# Minibinder replacements against the SRPBCC domain-containing protein from Pinibacter

The target is an SRPBCC domain-containing protein from Pinibacter.

Target sequence: MELPVKATVTHSFAAPAEKVFDAWFDPAMISRFMFGPQLRDEQIISIHPGRKVGDSFSFVVRRQGNDYDHIGEYVEIDKPKRLVFTWAVRQDLPAKSQIVIDIEPRGTGCFMTLTHEMAKEAENFTEQAKAAWSKMLNALDGAAS

Starting binder: MSYEEAREELRRLLEEAFEEGVPAETFFREFRRLARSFGEYAERQSEIAKLAFRSGLIGLEEAVEFLEEVLEAVSR

In silico complex, binder last:
Amino acid sequence: MELPVKATVTHSFAAPAEKVFDAWFDPAMISRFMFGPQLRDEQIISIHPGRKVGDSFSFVVRRQGNDYDHIGEYVEIDKPKRLVFTWAVRQDLPAKSQIVIDIEPRGTGCFMTLTHEMAKEAENFTEQAKAAWSKMLNALDGAAS
Amino acid sequence: MSYEEAREELRRLLEEAFEEGVPAETFFREFRRLARSFGEYAERQSEIAKLAFRSGLIGLEEAVEFLEEVLEAVSR
């Protein structure tokens, strides 16, 4: 599947790279920075991350009267420097995207570059994707501090 | 339907969703119908906004704001 549309955000974290990296695999952290009432009017139903390349994950939330299962597979895991996974909603398959995360240590903290790679149809949503991921990365920084 | 009328209707749909708890899927059915009256491109953009909502990238208000911009552009 071709994913030519890219939305890139960056964030400087106070926490070290390993802690920021591990948050993407920790249900308690995911519940604080990717989903929940501080981000959107939604109820978290379940958070099941995987562990290794080839594993799937599933994050189910209830949003405005409907349940949505956010799913994907881990494509690359190079702790703490790089994480790549696919991103989709189960009921919208085969539509999917990909998230590419690079983390560089910076002093006692780290610097993340996150790129959301999307299908051509999403070409008008890059600013919204950037805003959404920036909000989530701000929440991650707060939760990891 | 004019752009101004469509904008008013989108805002009414948004108010109903918040005040009456209209499910997202019902909201997006009306959202798409309104967009379709402005042509195939606008209708396609409304479906993409729905996908963005379902993935958690935007909320209902952001979806309305996006479609308002689309409808304005195709109405020029």

Every structure and binding outcome here is predicted, and none is measured.

## Mutant 1: p.Ala49Phe and p.Phe53Leu

Relative to the starting design, our first running best, p.Ala49Phe with p.Phe53Leu greatly weakens the predicted association. In the binder's helix 3, Ala49 originally grazes target Phe125, while Phe53 lies against target Arg63 and Tyr68. The mutant cannot be placed reliably on the target, so its contacts offer no explanation.

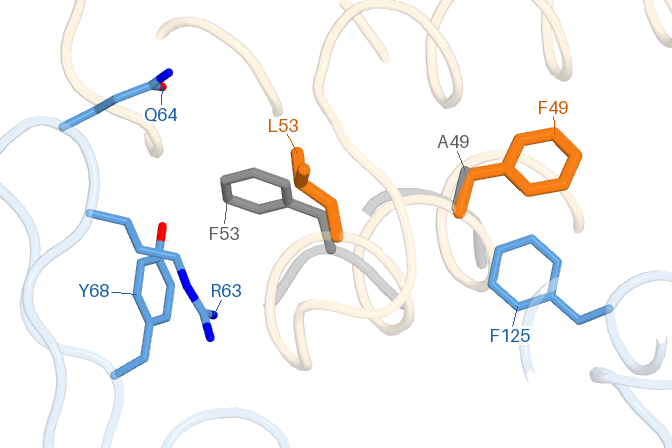
Binder replacements p.Ala49Phe and p.Phe53Leu, with old side chains in gray, new ones in orange, and target Arg63, Tyr68 and Phe125 in blue. Each close-up shows one of several predicted models, with close polar atoms joined by dashes; a bond that most other predictions lack is treated as absent in the text.

## Mutant 2: p.Arg54Pro

Checked in silico, p.Arg54Pro looks like a major downgrade. Binder Arg54, in helix 3, forms a salt bridge with target Asp92. Proline keeps the backbone hydrogen bonds to target Arg63 and His70 but loses that bridge, and binder Glu25 loses its hydrogen bond to target Tyr68. The missing charge and proline's tendency to strain helices may both contribute.

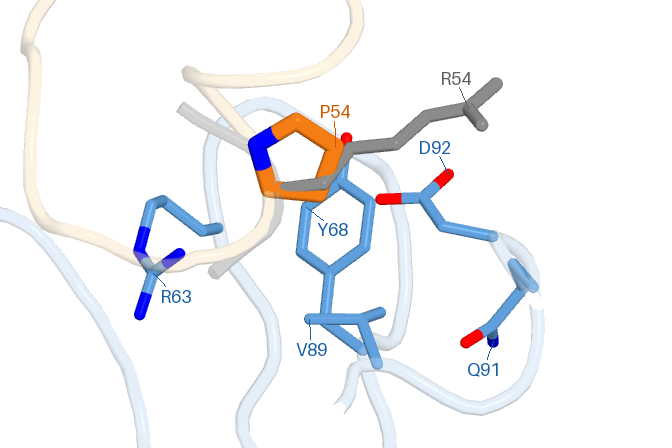
Binder p.Arg54Pro beside target Arg63, Tyr68, Val89 and Asp92.

## Mutant 3: p.Leu51Arg and p.Ser55Ala

The computed effect of p.Leu51Arg with p.Ser55Ala on binding is favorable. In helix 3, binder Arg51 retains leucine's packing against target Asp92 and adds a salt bridge to target Glu121, suggesting that a positive charge suits this acidic patch. Binder Ala55, like serine, only brushes target Arg63, His70, Trp87 and Val89. Neither replacement is tested alone, and both carry forward in the new running best.

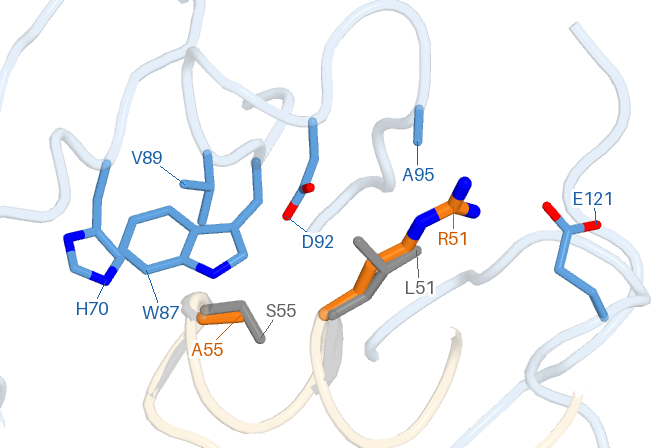
Binder p.Leu51Arg and p.Ser55Ala with target His70, Trp87, Asp92 and Glu121.

## Mutant 4: p.Pro23Leu and p.Gly56Tyr

If we introduce p.Pro23Leu and p.Gly56Tyr, we see much looser predicted binding. Both sit in binder loops, where Pro23 skims target Gln64 to Asn66 and the Gly56 backbone hydrogen-bonds to target Arg40. No dependable complex emerges for the mutant. Tyrosine may be too bulky here, or losing proline may loosen the other loop.

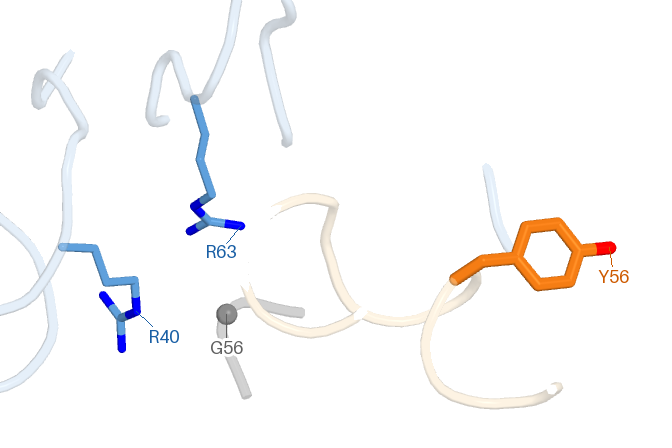
Binder p.Gly56Tyr overlaid on the earlier design's pose, near target Arg40 and Arg63.

## Mutant 5: p.Ile48Ala and p.Phe66Ile

With p.Ile48Ala and p.Phe66Ile included, the binder is expected to track the running best closely. Its Ala48, in helix 3, still meets target Glu121 and Phe125. Its Ile66, in helix 4, stays against target Phe125 and trades target Asn124 for Gln128. Some backbone bonding to target Gln64 is lost, perhaps offset by new contacts such as a hydrogen bond from binder Tyr41 to target Glu123. Neither replacement is kept.

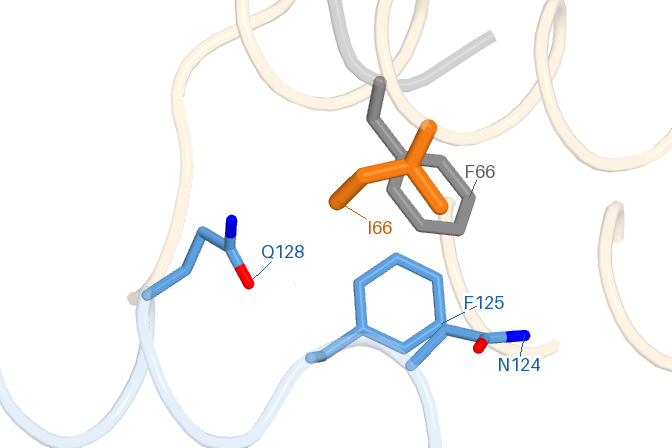
Binder p.Phe66Ile with target Asn124, Phe125 and Gln128.

## Mutant 6: p.Phe53Leu and p.Ile58Phe

The outcome of p.Phe53Leu with p.Ile58Phe is a large loss of predicted binding. Binder position 53 still rests on target Arg63 and Tyr68, and loop position 58 on target Phe125 and Gln128, so the contacts do not explain the drop. Leucine may fit less well than a flat ring, or the new phenylalanine may crowd the loop.

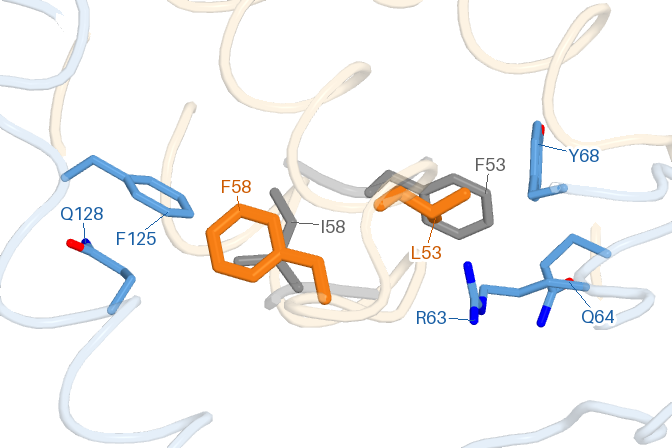
Binder p.Phe53Leu and p.Ile58Phe among target Arg63, Tyr68, Phe125 and Gln128.

## Mutant 7: p.Ala24Pro

Relative to the running best, p.Ala24Pro weakens the modelled association. Binder Ala24, in helix 2, uses its backbone to hydrogen-bond with target Asn66 and the backbone of target Gln64. Proline keeps only the packing on Gln64, and the backbone bonds of binder Ala17, Val22 and Glu25 also disappear. Proline has no amide hydrogen to donate, which probably unravels this network.

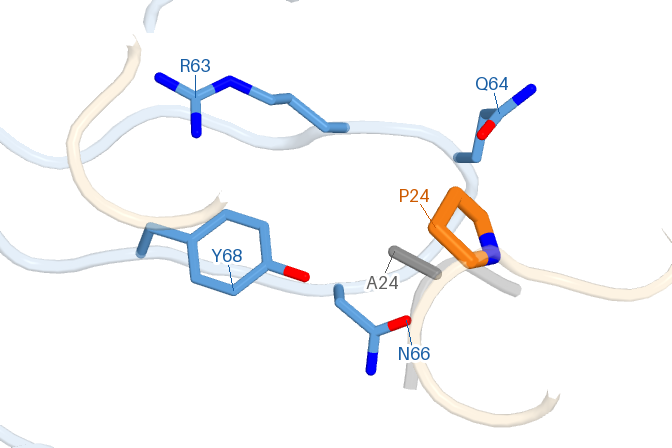
Binder p.Ala24Pro next to target Gln64 and Asn66.

## Mutant 8: p.Ala17Glu and p.Pro23Ala

In silico, p.Ala17Glu with p.Pro23Ala looks like a downgrade. Binder Ala17, in helix 1, makes a backbone hydrogen bond to target Gln64, which glutamate hardly reaches. Binder position 23 remains peripheral, but neighboring Val22 loses its own bond to Gln64. New packing of binder Phe53 against that glutamine apparently fails to compensate.

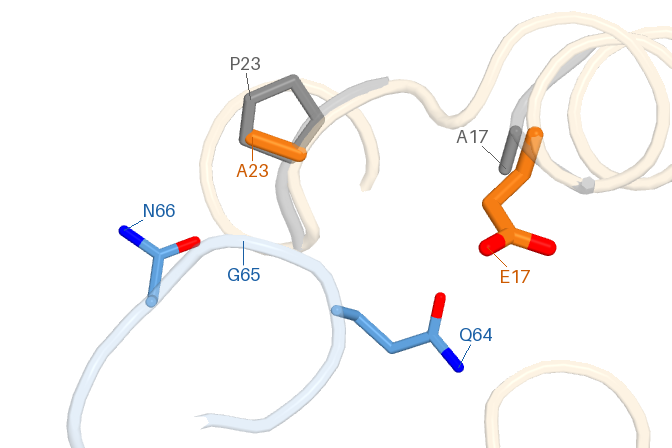
Binder p.Ala17Glu and p.Pro23Ala beside target Gln64, Gly65 and Asn66.

## Mutant 9: p.Glu8Arg and p.Leu60Phe

The predicted effect of p.Glu8Arg with p.Leu60Phe on binding is unfavorable. Binder position 8, in helix 1, makes no lasting contact in either form, and position 60, in helix 4, stays against target Gln64. Binder Pro23 gains packing on target Gly65, but binder Val22 loses its hydrogen bond, Arg51 its salt bridge, and Leu57 its contact with target His116. The larger ring may shift the binder, though the charge reversal could also matter.

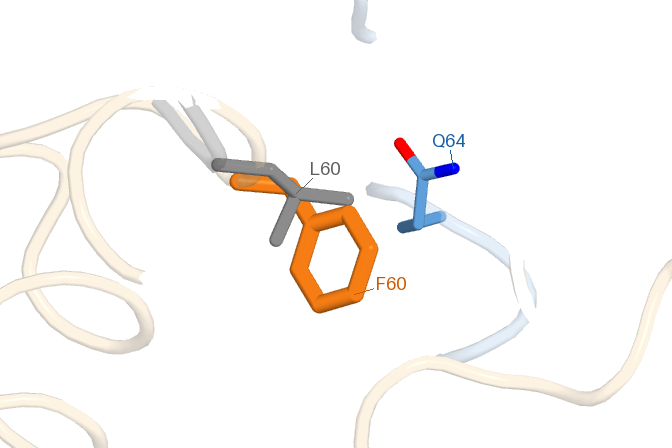
Binder p.Leu60Phe with target Gln64.

## Mutant 10: p.Ala17Thr and p.Gly56Asn

If we introduce p.Ala17Thr and p.Gly56Asn, the model gives looser binding. Binder Asn56 exchanges glycine's backbone bond to target Arg40 for packing on target Arg40, Arg63 and His70 and a hydrogen bond to Arg63. Meanwhile binder Thr17 and Val22 lose their bonds to target Gln64, and binder Ala24 and Glu25 theirs to target Asn66. These losses seem to outweigh the new contacts.

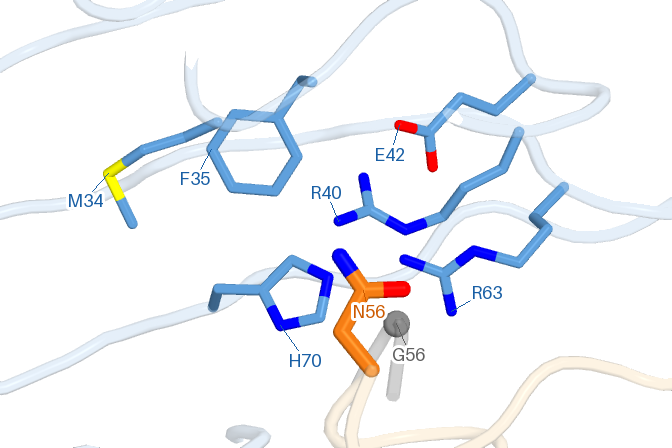
Binder p.Gly56Asn among target Arg40, Arg63 and His70.

## Mutant 11: p.Phe53Val and p.Gly56Tyr

As long as p.Phe53Val and p.Gly56Tyr are included, the binder is predicted to fall far below the running best. The pair removes the ring lying on target Arg63 and Tyr68 and adds bulk beside target Arg40. The resulting placement is too uncertain to read contacts from, as in mutant 4, which shares the tyrosine.

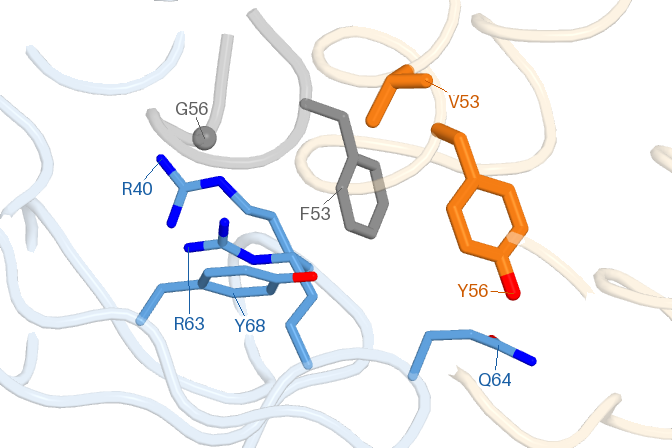
Binder p.Phe53Val and p.Gly56Tyr overlaid on the earlier design's pose, with target Arg40, Arg63 and Tyr68.

## Mutant 12: p.Glu25His and p.Leu60Tyr

The outcome of p.Glu25His with p.Leu60Tyr is a large loss of computed binding. Binder Glu25, in helix 2, packs against and hydrogen-bonds to target Asn66 and Tyr68, whereas histidine merely grazes Asn66. Binder Tyr60 still meets target Gln64, but that residue loses its bonds to binder Ala17 and Val22 and its packing with Ala24. Either replacement could be unsettling this patch.

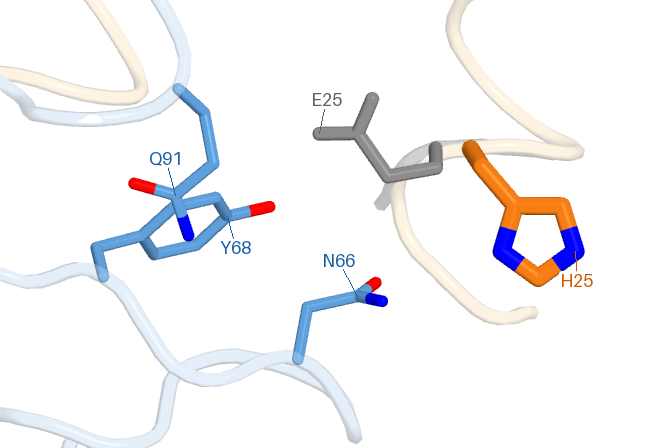
Binder p.Glu25His near target Asn66, Tyr68 and Gln91.

## Mutant 13: p.Arg51Tyr and p.Phe53Glu

Relative to the running best, p.Arg51Tyr with p.Phe53Glu sharply weakens the predicted association. Binder Tyr51 stays against target Asp92 but cannot form the salt bridge to target Glu121. Binder Glu53 gains a salt bridge to target Arg63 while giving up the ring's packing on Arg63 and Tyr68, and contacts with target Gln64 and Asn66 thin out. A charge pair may be a poor substitute for that aromatic surface.

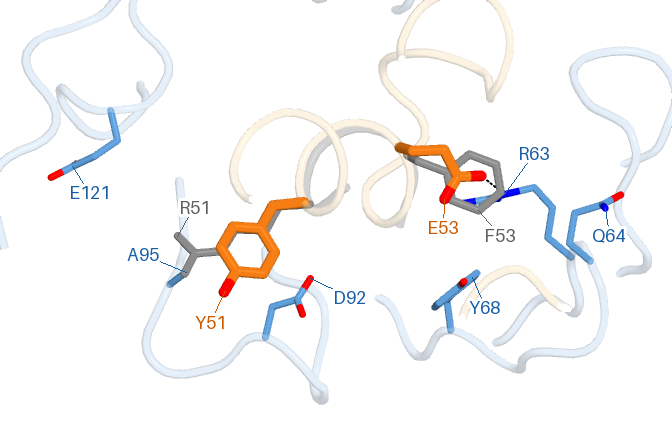
Binder p.Arg51Tyr and p.Phe53Glu with target Arg63, Tyr68, Asp92 and Glu121.

## Mutant 14: p.Ala17Val and p.Ile48Val

Checked computationally, p.Ala17Val with p.Ile48Val looks like a downgrade. Binder Val48 preserves packing on target Glu121 and Phe125. Binder Val17, however, loses the backbone bond to target Gln64, and binder Val22 and Ala24 shed contacts too. Glutamate, threonine and valine at position 17 all accompany this disruption, suggesting that a small residue fits best.

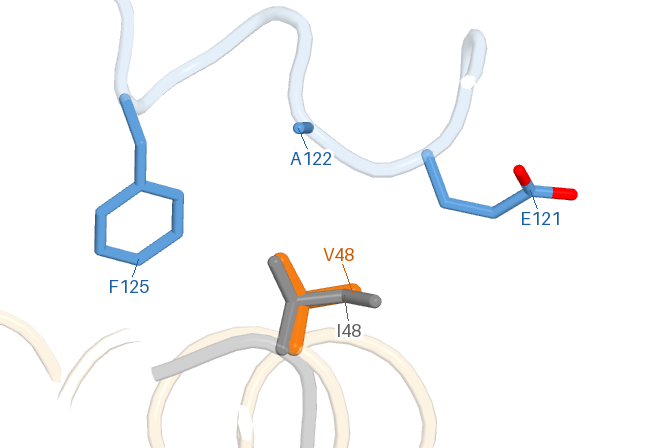
Binder p.Ile48Val beside target Glu121, Ala122 and Phe125.

## Mutant 15: p.Arg54Thr and p.Leu60Phe

The modelled effect of p.Arg54Thr with p.Leu60Phe on binding is unfavorable. Binder Thr54 offers target Asp92 a hydrogen bond in place of a salt bridge and no longer reaches target Gln91. Binder Glu47 now lies near Asp92, a possible repulsion, and binder Arg51 loses its salt bridge. Binder Phe60 still contacts target Gln64, but it also appears in mutant 9, so the lost charge may not be the whole cause.

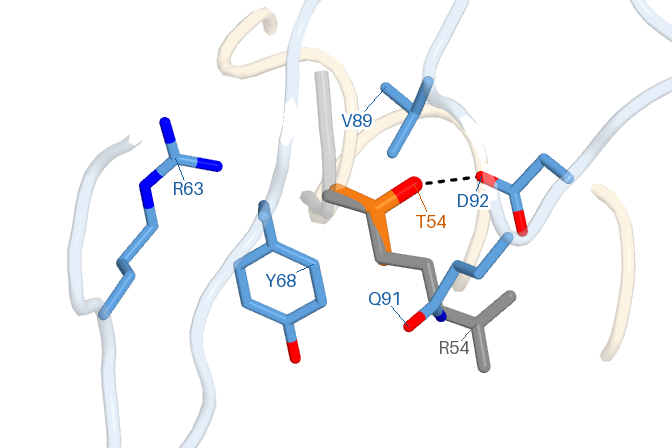
Binder p.Arg54Thr with target Tyr68, Val89, Gln91 and Asp92.

## Mutant 16: p.Ala52Gly

If we introduce p.Ala52Gly, we see tighter predicted binding. Without its methyl group, binder position 52 in helix 3 goes from packing against target Phe125 to scarcely touching it. Binder Leu57 leaves target His116 and meets Phe125, and binder Phe66 gains target Gln128. The freed space plausibly allows better packing, even though binder Arg51 loses its salt bridge. This mutant becomes the running best.

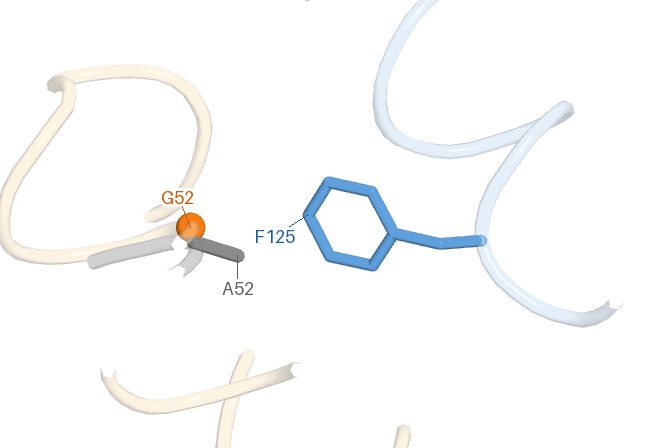
Binder p.Ala52Gly next to target Phe125.

## Mutant 17: p.Ala24Pro and p.Phe28His

With p.Ala24Pro and p.Phe28His included, the binder is expected to underperform the running best. Its position 28, in helix 2, has no persistent target contact before or after. The backbone hydrogen bonds to target Gln64 and Asn66 vanish just as in mutant 7, making proline the likely cause.

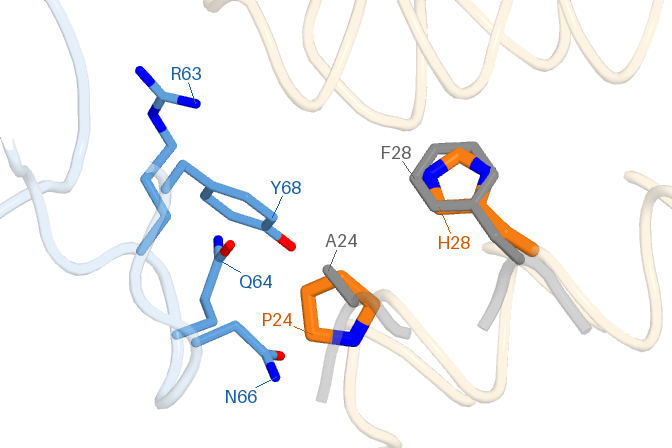
Binder p.Ala24Pro and p.Phe28His with target Gln64, Asn66 and Tyr68.

## Mutant 18: p.Ile48Val

The outcome of p.Ile48Val is no real change in predicted binding. Valine covers target Glu121, Ala122 and Phe125 as isoleucine does. Binder Arg51 regains its salt bridge, while binder Phe66 loses target Gln128. The replacement is not kept, but its neutrality here points to p.Ala17Val as the probable liability in mutant 14.

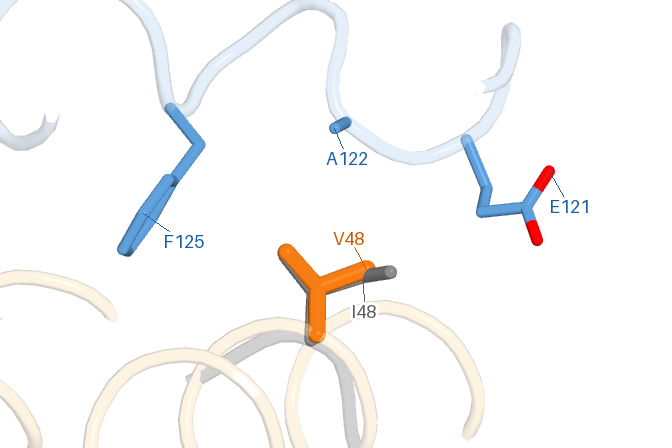
Binder p.Ile48Val with target Glu121, Ala122 and Phe125.

## The design with p.Leu51Arg, p.Ala52Gly and p.Ser55Ala

The overall best is mutant 16, which carries these three replacements. Its interface is confidently modelled, and it is predicted to bind far better than the starting design.

Final binder: MSYEEAREELRRLLEEAFEEGVPAETFFREFRRLARSFGEYAERQSEIAKRGFRAGLIGLEEAVEFLEEVLEAVSR

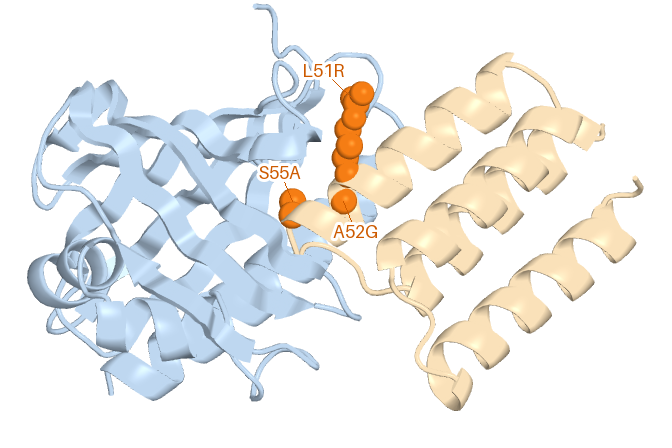
The final complex, with the target in pale blue, the binder in pale orange, and side chains that differ from the start as orange spheres.

## What this target wants from a binder

The predictions favor an aromatic ring at binder position 53, against target Arg63 and Tyr68, although every replacement there comes paired with another. They also favor a long, positive side chain at binder position 54 to reach target Asp92. Binder Arg51 and Ala55 help as a pair, but the salt bridge to target Glu121 appears dispensable.

Around target Gln64 and Asn66, the models favor intact backbone hydrogen bonds from binder positions 17, 22, 24 and 25, with alanine at 17 and 24, glutamate at 25 to engage target Tyr68, and leucine nearby at 60. Around target Phe125, they favor hydrophobic packing from binder positions 48, 57, 58 and 66, with glycine at 52 apparently making room. Smaller nonpolar residues are tolerated at 48 and 66.

The clearest thing to avoid in the binder is proline at 24 or 54. On the less direct evidence of paired replacements, the predictions also disfavor larger residues at 17 or 56, aromatic rings at 60, and giving up Phe53 or Glu25.